The target is the CRISPR type III-B/RAMP module-associated protein Cmr5, from Cyanophyceae.

Target sequence: MTFDPRTIATPVYEALSGLRTQYNNQDARLKEQKSQAVELYTYLSTWGIMRLKAEETALSQDGKKDVVKKYFACLEQLSEIKNLANSDGLKTLKTLGTDEYLGLTGLGLTVAQEFSFWANAIYHDIKGE

Starting antibody Fv, with VH and VL each numbered sequentially: VH: QVQLQESGPGLVKPSETLSLTCTVSGFSVSNDLLHWVRQAPGKGLEWLGVIVGARYTFYNTPFTSRLTISVDTSKNQFSLKLSSVTAADTAVYYCARLHPFDDHHWGQGTLVTVSS VL: EIVLTQSPDFQSVTPKEKVTITCRASQSVSKFLHWYQQKPDQSPKLLIKHATTLESGIPSRFSGSGSGTDFTLTINSLEAEDAATYYCQQDKTFLRTFGQGTKLEIK

Here is the predicted structure of the unmutated complex.
């Protein structure tokens, strides 16, 4: 079942608007946030969702971590898969059945497209990397 | 310089469709959040809806069955159509750019009267 | 839907006095609350964005405060040109809402 665009847009808009408010006037961090958000779809298409979850702790740039954390919070809310956004997220992904993992990957790509779209809108005046 | 300008008929008969166009300059309709807001005489501001990135539309709940917002990217315009109008739809209609992290820009507004 | 309730609905004020207008949100809008001024037959004019940030070209007698659900617009020394209707507006969600308005008149 496909999601209503409004269902996906709301948590994504709130996540990115919240990050921009929280880190107001921190231009370097905002640039990192925009860069990560616009690249989420390409990253997922290339490397998959499990590798993106590992980046949440492995990334050295705090602004990119910010976005990966918000991405998984949105994905948890929309998928209703518990323990996806917290520190158990890799374990959760490993234990999903094949059909659940494929469904989550499809939703995950859709959510990533929304992050890219809303990042360009919300961070329109920030030059990305 | 960012500018928005409403155009369309000032008088519409009951049960017909109200149709307005907003012409924008200084930014692209393809890349922004573009709103319609109206104000009945002597009343407050009422948000009607938004078109986002020339792709998604979101409407205020009372209007979901009657309202269509669309974009013409070649003319850098976006439009409002409100079907089945009644006297209650008499208002000044504004197009606006209401970005959460940038300046807000409003058209001058256009009065549309619904009357026989 | 986030409902914004302003107080008062109407106020008649003497020049040079301090005026306070409040806006209460039905749920938290964080700092995503803006204040508009609208004079008769004019488009709304943004005064304050994000609860507290004064827009360029707006006189310093205007100020805003608050976060979450309770917000205040203050006009520190009212001038005759400030007679207008004032609206709060939230964009915490992309579905915008406006307060019902506060009309200020000069005595």
């Amino acid at each position: 079942m496909t999601f209503d665009p409004r269902t996906i847009a709301t948590p994504v808009y709130e996540a990115l608007s919240g990050l921009r408010t929280q880190y107001n006037n921190q231009d370097a961090r905002l640039k990192e946030q925009k860069s990560q958000a616009v690249e989420l779809y390409t990253y997922l298409s290339t490397w998959g969702i499990m590798r993106l979850k590992a980046e949440e702790t492995a990334l050295s740039q705090d602004g990119k971590k910010d976005v990966v954390k918000k991405y998984f919070a949105c994905l948890e809310q929309l998928s209703e898969i518990k323990n996806l956004a917290n520190s158990d997220g890799l374990k959760t992904l490993k234990t999903l059945g094949t059909d659940e993992y494929l469904g989550l990957t499809g939703l995950g790509l859709t959510v990533a497209q929304e992050f890219s779209f809303w990042a360009n809108a919300i961070y329109h005046d920030i030059k990305g990397e | 310089q960012v500018q928005l300008q409403e155009s369309g008929p000032g008088l519409v008969k009951p049960s017909e469709t109200l149709s307005l166009t907003c012409t924008v300059s200084g930014f692209s309709v393809s890349n922004d959040l573009l709103h319609w807001v109206r104000q009945a005489p002597g009343k407050g501001l009422e948000w009607l809806g938004v078109i986002v990135g020339a792709r998604y539309t979101f409407y205020n709940t009372p209007f979901t069955s009657r309202l269509t917002i669309s974009v013409d990217t070649s003319k850098n315009q976006f439009s409002l159509k409100l079907s089945s109008v009644t006297a209650a739809d008499t208002a000044v209609y504004y197009c606006a750019r209401l970005h959460p992290f940038d300046d807000h820009h409003w058209g001058q507004g256009t009065l549309v009267t619904v009357s026989s | 839907e986030i409902v914004l309730t302003q107080s008062p609905d109407f106020q008649s004020v003497t020049p040079k006095e301090k005026v306070t207008i409040t806006c209460r949100a039905s749920q938290s809008v964080s700092k995503f609350l803006h204040w508009y001024q609208q004079k008769p037959d004019q488009s709304p004019k943004l005064l304050i964005k994000h609860a507290t940030t004064l827009e360029s070209g707006i006189p310093s007698r205007f100020s805003g405060s608050g976060s979450g659900t309770d917000f205040t617009l203050t006009i520190n020394s009212l001038e005759a040109e400030d007679a207008a209707t004032y609206y709060c507006q939230q964009d915490k969600t992309f579905l915008r809402t406006f307060g019902q308005g506060t009309k200020l008149e000069i005595k």

All structures and binding outcomes here are a model's predictions, computed rather than measured.

VH p.Phe101Leu, in CDR-H3, is predicted to bind worse than the starting design, which remains the current lead. The phenylalanine ring rests against Ser17, Arg20 and Ile122 of the target. The leucine variant cannot be placed reliably, so its contacts are unknown. Since leucine is also hydrophobic, the loss suggests that the size or flat shape of the ring matters.

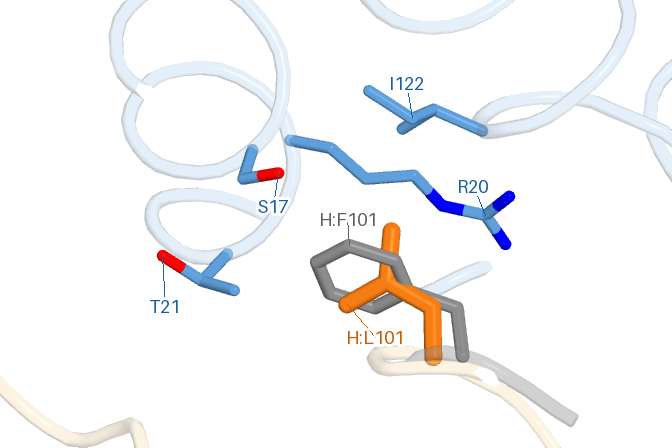
VH p.Phe101Leu, with the old side chain in gray, the new one in orange, and target Ser17, Arg20, Thr21 and Ile122 in blue. The close-ups each come from a single predicted structure, whose polar contacts are dashed; some don't hold up in repeat predictions, and the text doesn't count them.

At the same position, VH p.Phe101Asp scores far below the current lead. An acid might seem a natural partner for target Arg20, but the model finds no dependable arrangement for this variant. Aspartate gives up the ring's packing surface and would bring a charge close to target Ile122, where shedding its water is probably costly.

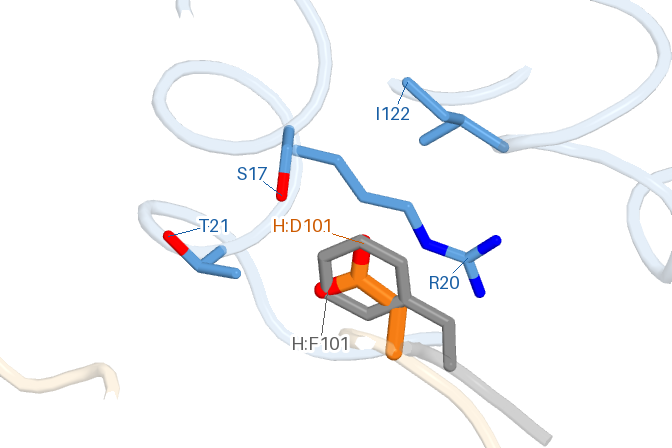
VH p.Phe101Asp beside target Ser17, Arg20, Thr21 and Ile122.

One residue along CDR-H3, VH p.Asp102Leu is predicted to stabilize the complex, and this variant becomes the current lead. The aspartate forms a hydrogen bond with target His124, whereas leucine lies against the neighboring Asp125 in the same target loop. VH His99 also loses its packing against target His124. A plausible reason for the gain despite these losses is that a neutral side chain relieves repulsion from the target's aspartate.

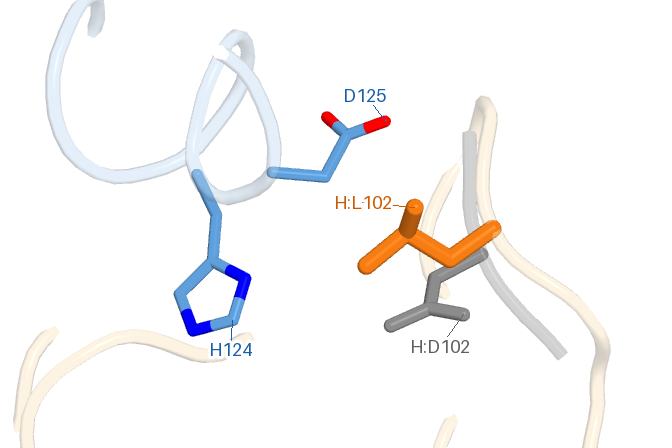
VH p.Asp102Leu with target His124 and Asp125.

In CDR-H2, VH p.Phe58Met is predicted to be neutral and is not kept. Phenylalanine contacts target Arg6 and Trp118, while methionine retains only Arg6. Meanwhile, VH Leu33 comes into contact with target Trp118. The flexible methionine may be an adequate substitute because another hydrophobic residue helps cover the tryptophan.

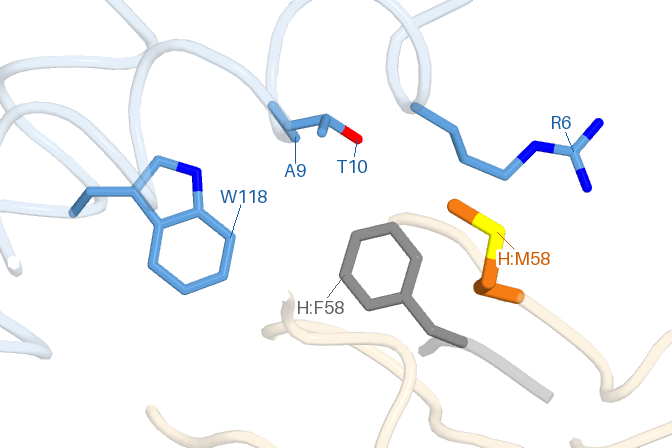
VH p.Phe58Met near target Arg6, Ala9, Thr10 and Trp118.

The CDR-H1 swap VH p.Leu33Lys is predicted to be strongly deleterious. Leucine sits against target Ala121, on a helix, and the lysine variant yields no trustworthy structure of the complex. An alanine methyl group offers nothing to an ammonium ion, so the likely penalty is that of burying a charge against a nonpolar surface.

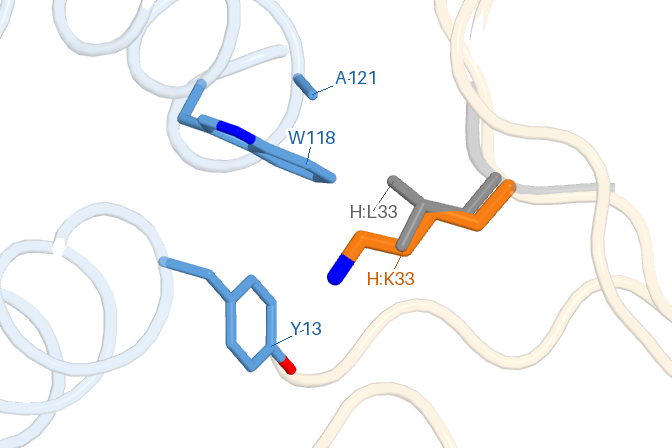
VH p.Leu33Lys with target Tyr13, Trp118 and Ala121.

VL p.Phe94Ala, in CDR-L3, scores about level with the current lead, which stays in place. Phenylalanine spreads across target Arg6, Ala9, Thr10, Tyr13 and Trp118, while alanine only grazes Tyr13. The contacts alone do not explain why so much packing can be spared. Perhaps fitting the bulky ring costs about as much as its contacts return.

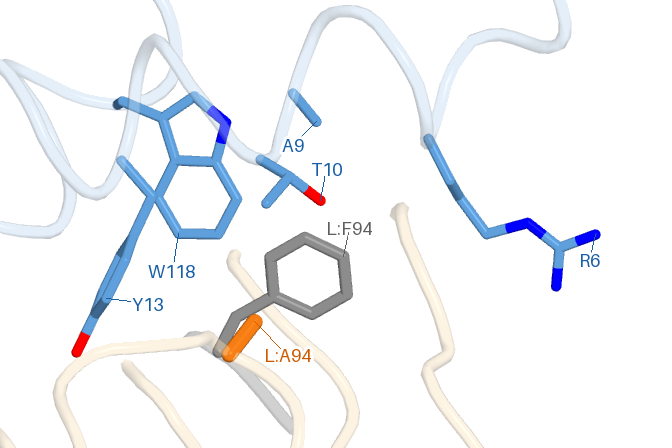
VL p.Phe94Ala among target Arg6, Ala9, Thr10, Tyr13 and Trp118.

With VH p.Asn31Thr, in CDR-H1, predicted binding is essentially unchanged, and asparagine stays. It leans on target His124, which the shorter, branched threonine scarcely reaches. This contact with the target loop appears to contribute little.

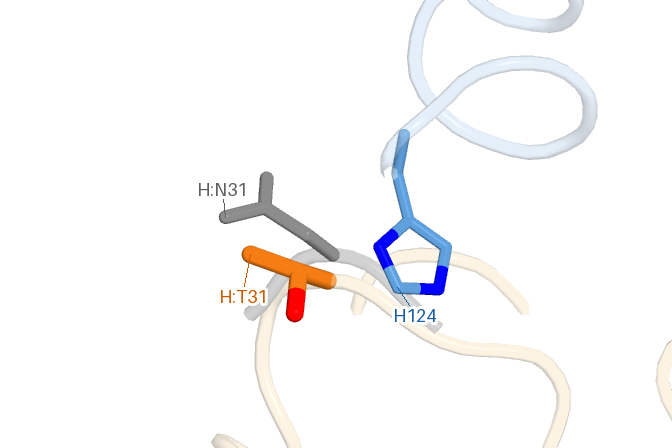
VH p.Asn31Thr next to target His124.

VH p.Asn31His is predicted to be neutral too, and is set aside. In place of asparagine's packing on target His124, the larger imidazole brushes target Asn120, Ala121 and His124. Reaching more of the surface seems to bring no advantage when none of it is closely engaged.

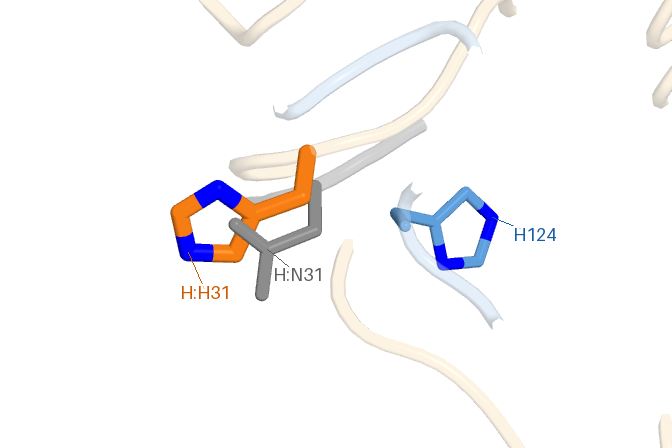
VH p.Asn31His next to target His124.

Back in CDR-H3, VH p.Leu102Arg is predicted to destabilize the complex. Arginine trades leucine's contact with target Asp125 for packing and a hydrogen bond with target His124. Elsewhere, VL Arg96 loses its hydrogen bond to target Tyr13, which may account for part of the decline. No salt bridge to the target's Asp125 appears, despite the opposite charges. Both aspartate and arginine at VH position 102 bond to the histidine, yet both score below leucine, suggesting that an uncharged side chain suits this site.

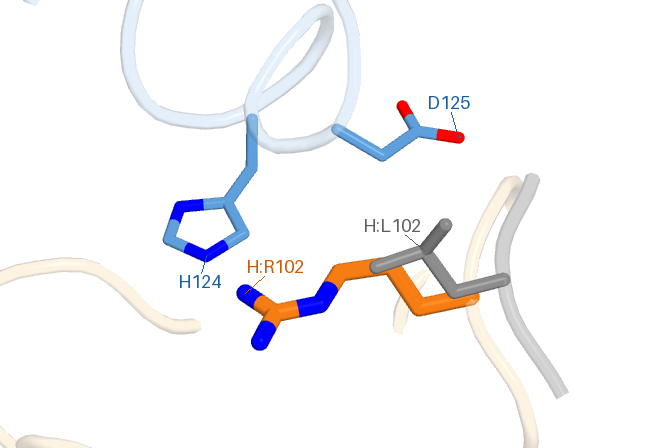
VH p.Leu102Arg with target His124 and Asp125.

The CDR-L3 variant VL p.Thr93Asn scores on a par with the current lead and is not adopted. Threonine and asparagine alike make only glancing contact with target Tyr13 and Glu14. Exchanging small polar side chains presumably matters little when neither presses against the target.

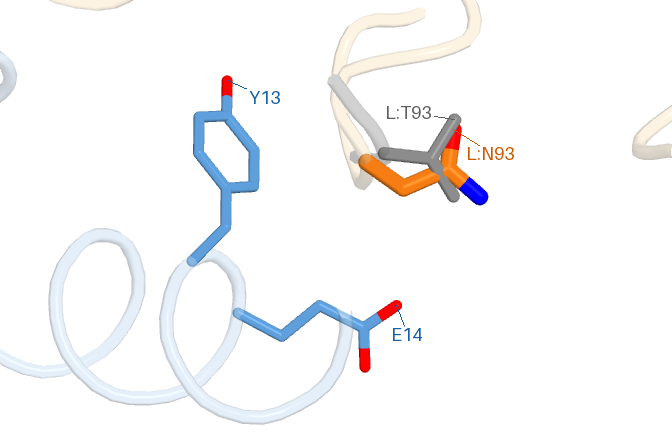
VL p.Thr93Asn near target Tyr13 and Glu14.

At the adjacent position, VL p.Phe94Leu is predicted to bind better, and it joins VH Leu102 in the current lead. Leucine keeps the ring's contacts with target Tyr13 and Trp118 while giving up those with Arg6, Ala9 and Thr10. Taken together with the alanine variant, this points to a preferred size. Alanine appears too short to engage the aromatic residues, and phenylalanine may be awkward to accommodate, whereas leucine reaches them with less bulk.

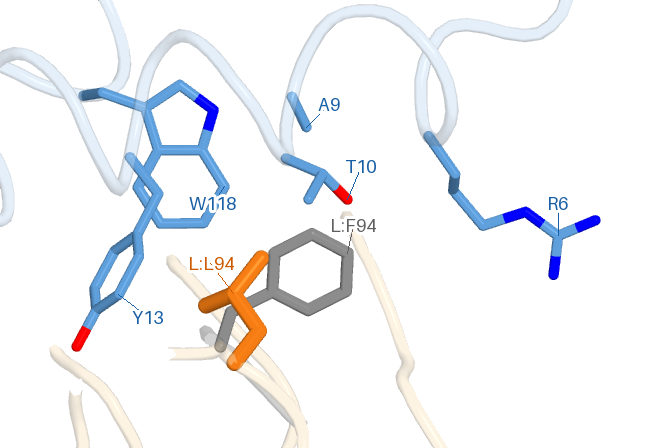
VL p.Phe94Leu among target Arg6, Ala9, Thr10, Tyr13 and Trp118.

Repeated on this background, VH p.Phe58Met is again predicted to be neutral, so phenylalanine remains. Here the ring rests on target Arg6, whereas methionine only skims target Thr10. Its indifference on both backgrounds suggests that this CDR-H2 position does not depend on an aromatic ring.

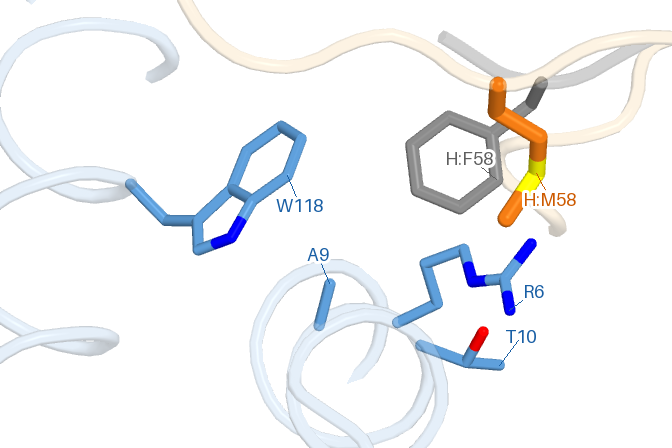
VH p.Phe58Met with target Arg6, Ala9, Thr10 and Trp118.

Also in CDR-H2, VH p.Tyr56Ile leaves predicted binding about where it is and is not carried forward. Tyrosine lies across target Pro5, Ala9, Glu114, Phe117 and Trp118 and forms a hydrogen bond with Glu114. Isoleucine lacks that bond and contacts target Pro5, Arg6 and Phe117. Hydrophobic packing may be sufficient here, since a hydrogen bond adds little if water can satisfy its partners equally well.

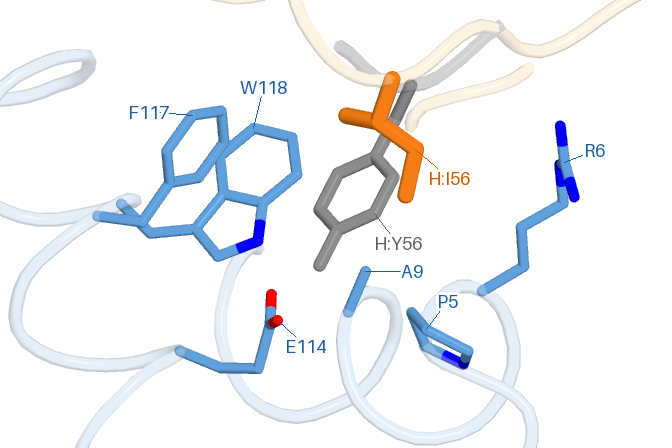
VH p.Tyr56Ile beside target Pro5, Arg6, Ala9, Glu114, Phe117 and Trp118.

VH p.Phe101Arg, in CDR-H3, is predicted to bind far worse. In the current lead, the ring is seated against target Ser17, Arg20, Thr21 and Ile122. With arginine, the binding arrangement is uncertain. Repulsion from target Arg20 is possible, but aspartate also fares very poorly here, so the simpler inference is that this site favors a large nonpolar ring and resists charge of either sign.

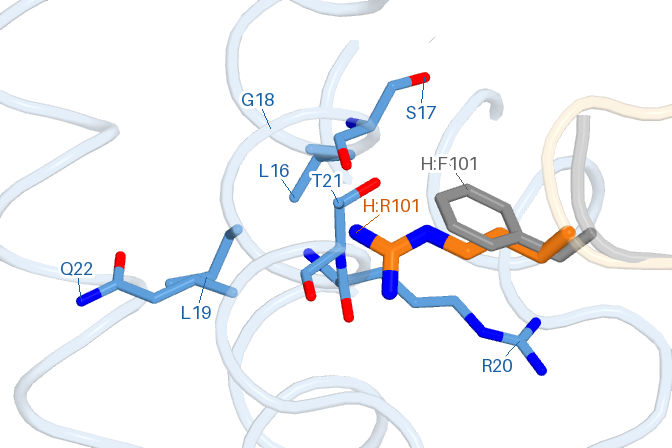
VH p.Phe101Arg laid onto the earlier design's pose, with target Leu16 through Gln22, including Ser17, Arg20 and Thr21.

In CDR-H1, VH p.Asn31Ala scores much the same as the current lead and does not replace it. On this background asparagine only lightly meets target Ala121 and His124, and alanine keeps a faint contact with His124. With threonine, histidine and alanine all tolerated, the position seems peripheral to recognition.

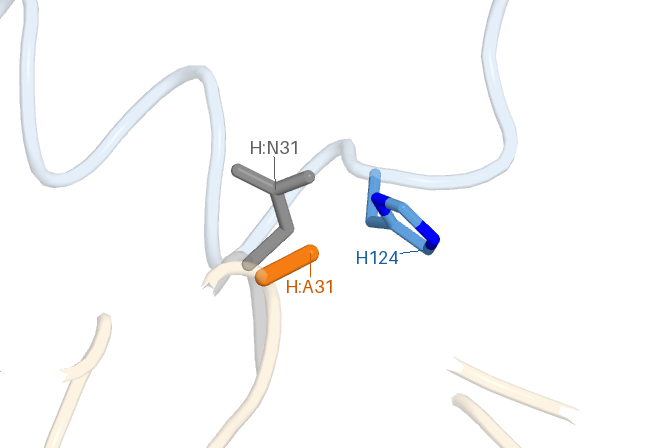
VH p.Asn31Ala next to target His124.

The CDR-L3 swap VL p.Asp91Leu is predicted to be deleterious. Both residues form a hydrogen bond to target Tyr13 through their backbone, so the target contacts do not account for the difference. The aspartate side chain might help organize the antibody's own loops, though that is conjecture.

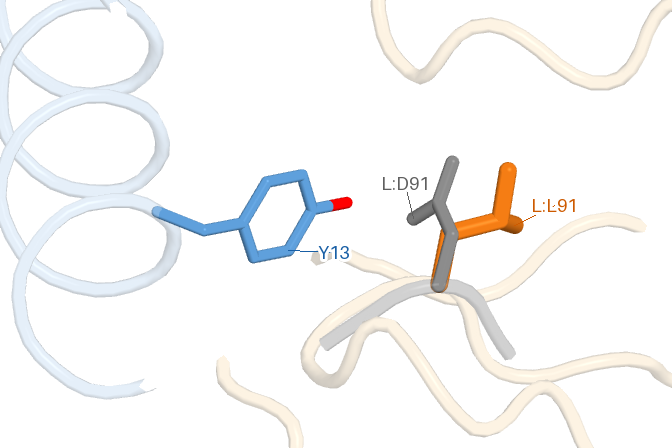
VL p.Asp91Leu with target Tyr13.

VH p.Leu33Phe, in CDR-H1, scores above the current lead and is kept. Leucine on this background only just reaches target Tyr13 and Ala121, while phenylalanine settles against both and against target Trp118. VH Pro100 loses its contact with target Tyr13 in the process. The larger ring probably fills space that leucine leaves open, and a preference for nonpolar bulk would also explain the steep predicted loss with lysine.

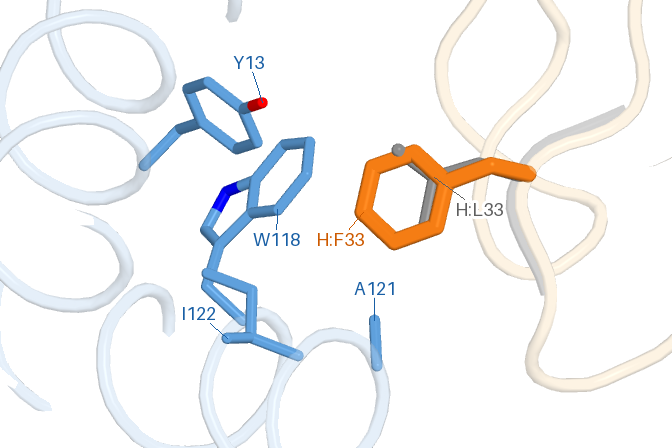
VH p.Leu33Phe among target Tyr13, Trp118, Ala121 and Ile122.

The best design overall combines VH p.Leu33Phe/p.Asp102Leu with VL p.Phe94Leu. It is predicted to bind far better than the starting design, and its interface is modelled with confidence.

Final sequence: VH: QVQLQESGPGLVKPSETLSLTCTVSGFSVSNDFLHWVRQAPGKGLEWLGVIVGARYTFYNTPFTSRLTISVDTSKNQFSLKLSSVTAADTAVYYCARLHPFLDHHWGQGTLVTVSS VL: EIVLTQSPDFQSVTPKEKVTITCRASQSVSKFLHWYQQKPDQSPKLLIKHATTLESGIPSRFSGSGSGTDFTLTINSLEAEDAATYYCQQDKTLLRTFGQGTKLEIK

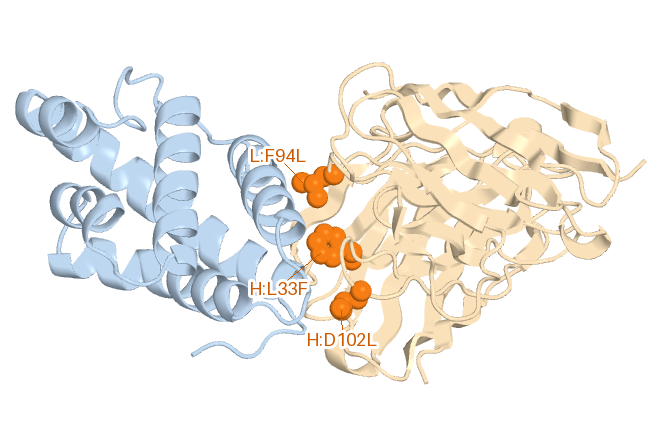
The whole final complex, with the target in pale blue, the binder in pale orange and the side chains that differ from the start as orange spheres.

Against Cmr5, the predictions favor well-fitted hydrophobic side chains over the helical surface formed by target Tyr13, Trp118, Ala121 and Ile122. Among the residues tried, phenylalanine is preferred at VH position 33, facing target Tyr13, Trp118 and Ala121, and at VH position 101, facing target Ser17, Arg20, Thr21 and Ile122. The medium-sized leucine is preferred at VL position 94, beside the target's aromatic residues, and at VH position 102, beside target Asp125.

Polar contacts accompany this packing in the final model. VL Arg96 and the backbone of VL Asp91 form hydrogen bonds with target Tyr13, VH His99 bonds to the backbone of target Ala121, and VL Lys92 makes a salt bridge with target Glu14. Further packing comes from VH Val52 and Arg55 on target Phe117, and from VL Phe32 on target Ser17, Gly18 and Thr21. Of these binder residues only VL Asp91 is varied, so the importance of the others is inferred from the structure alone. VH positions 31, 56 and 58 and VL position 93 tolerate the swaps tried without predicted gain.

The predictions most strongly disfavor lysine at VH position 33 and either charge at VH position 101. They also argue against shrinking VH Phe101 to leucine, placing a charged residue at VH position 102, or exchanging VL Asp91 for leucine. At the sensitive packing sites, they favor a nonpolar side chain of suitable size over one that merely touches more residues or adds a hydrogen bond.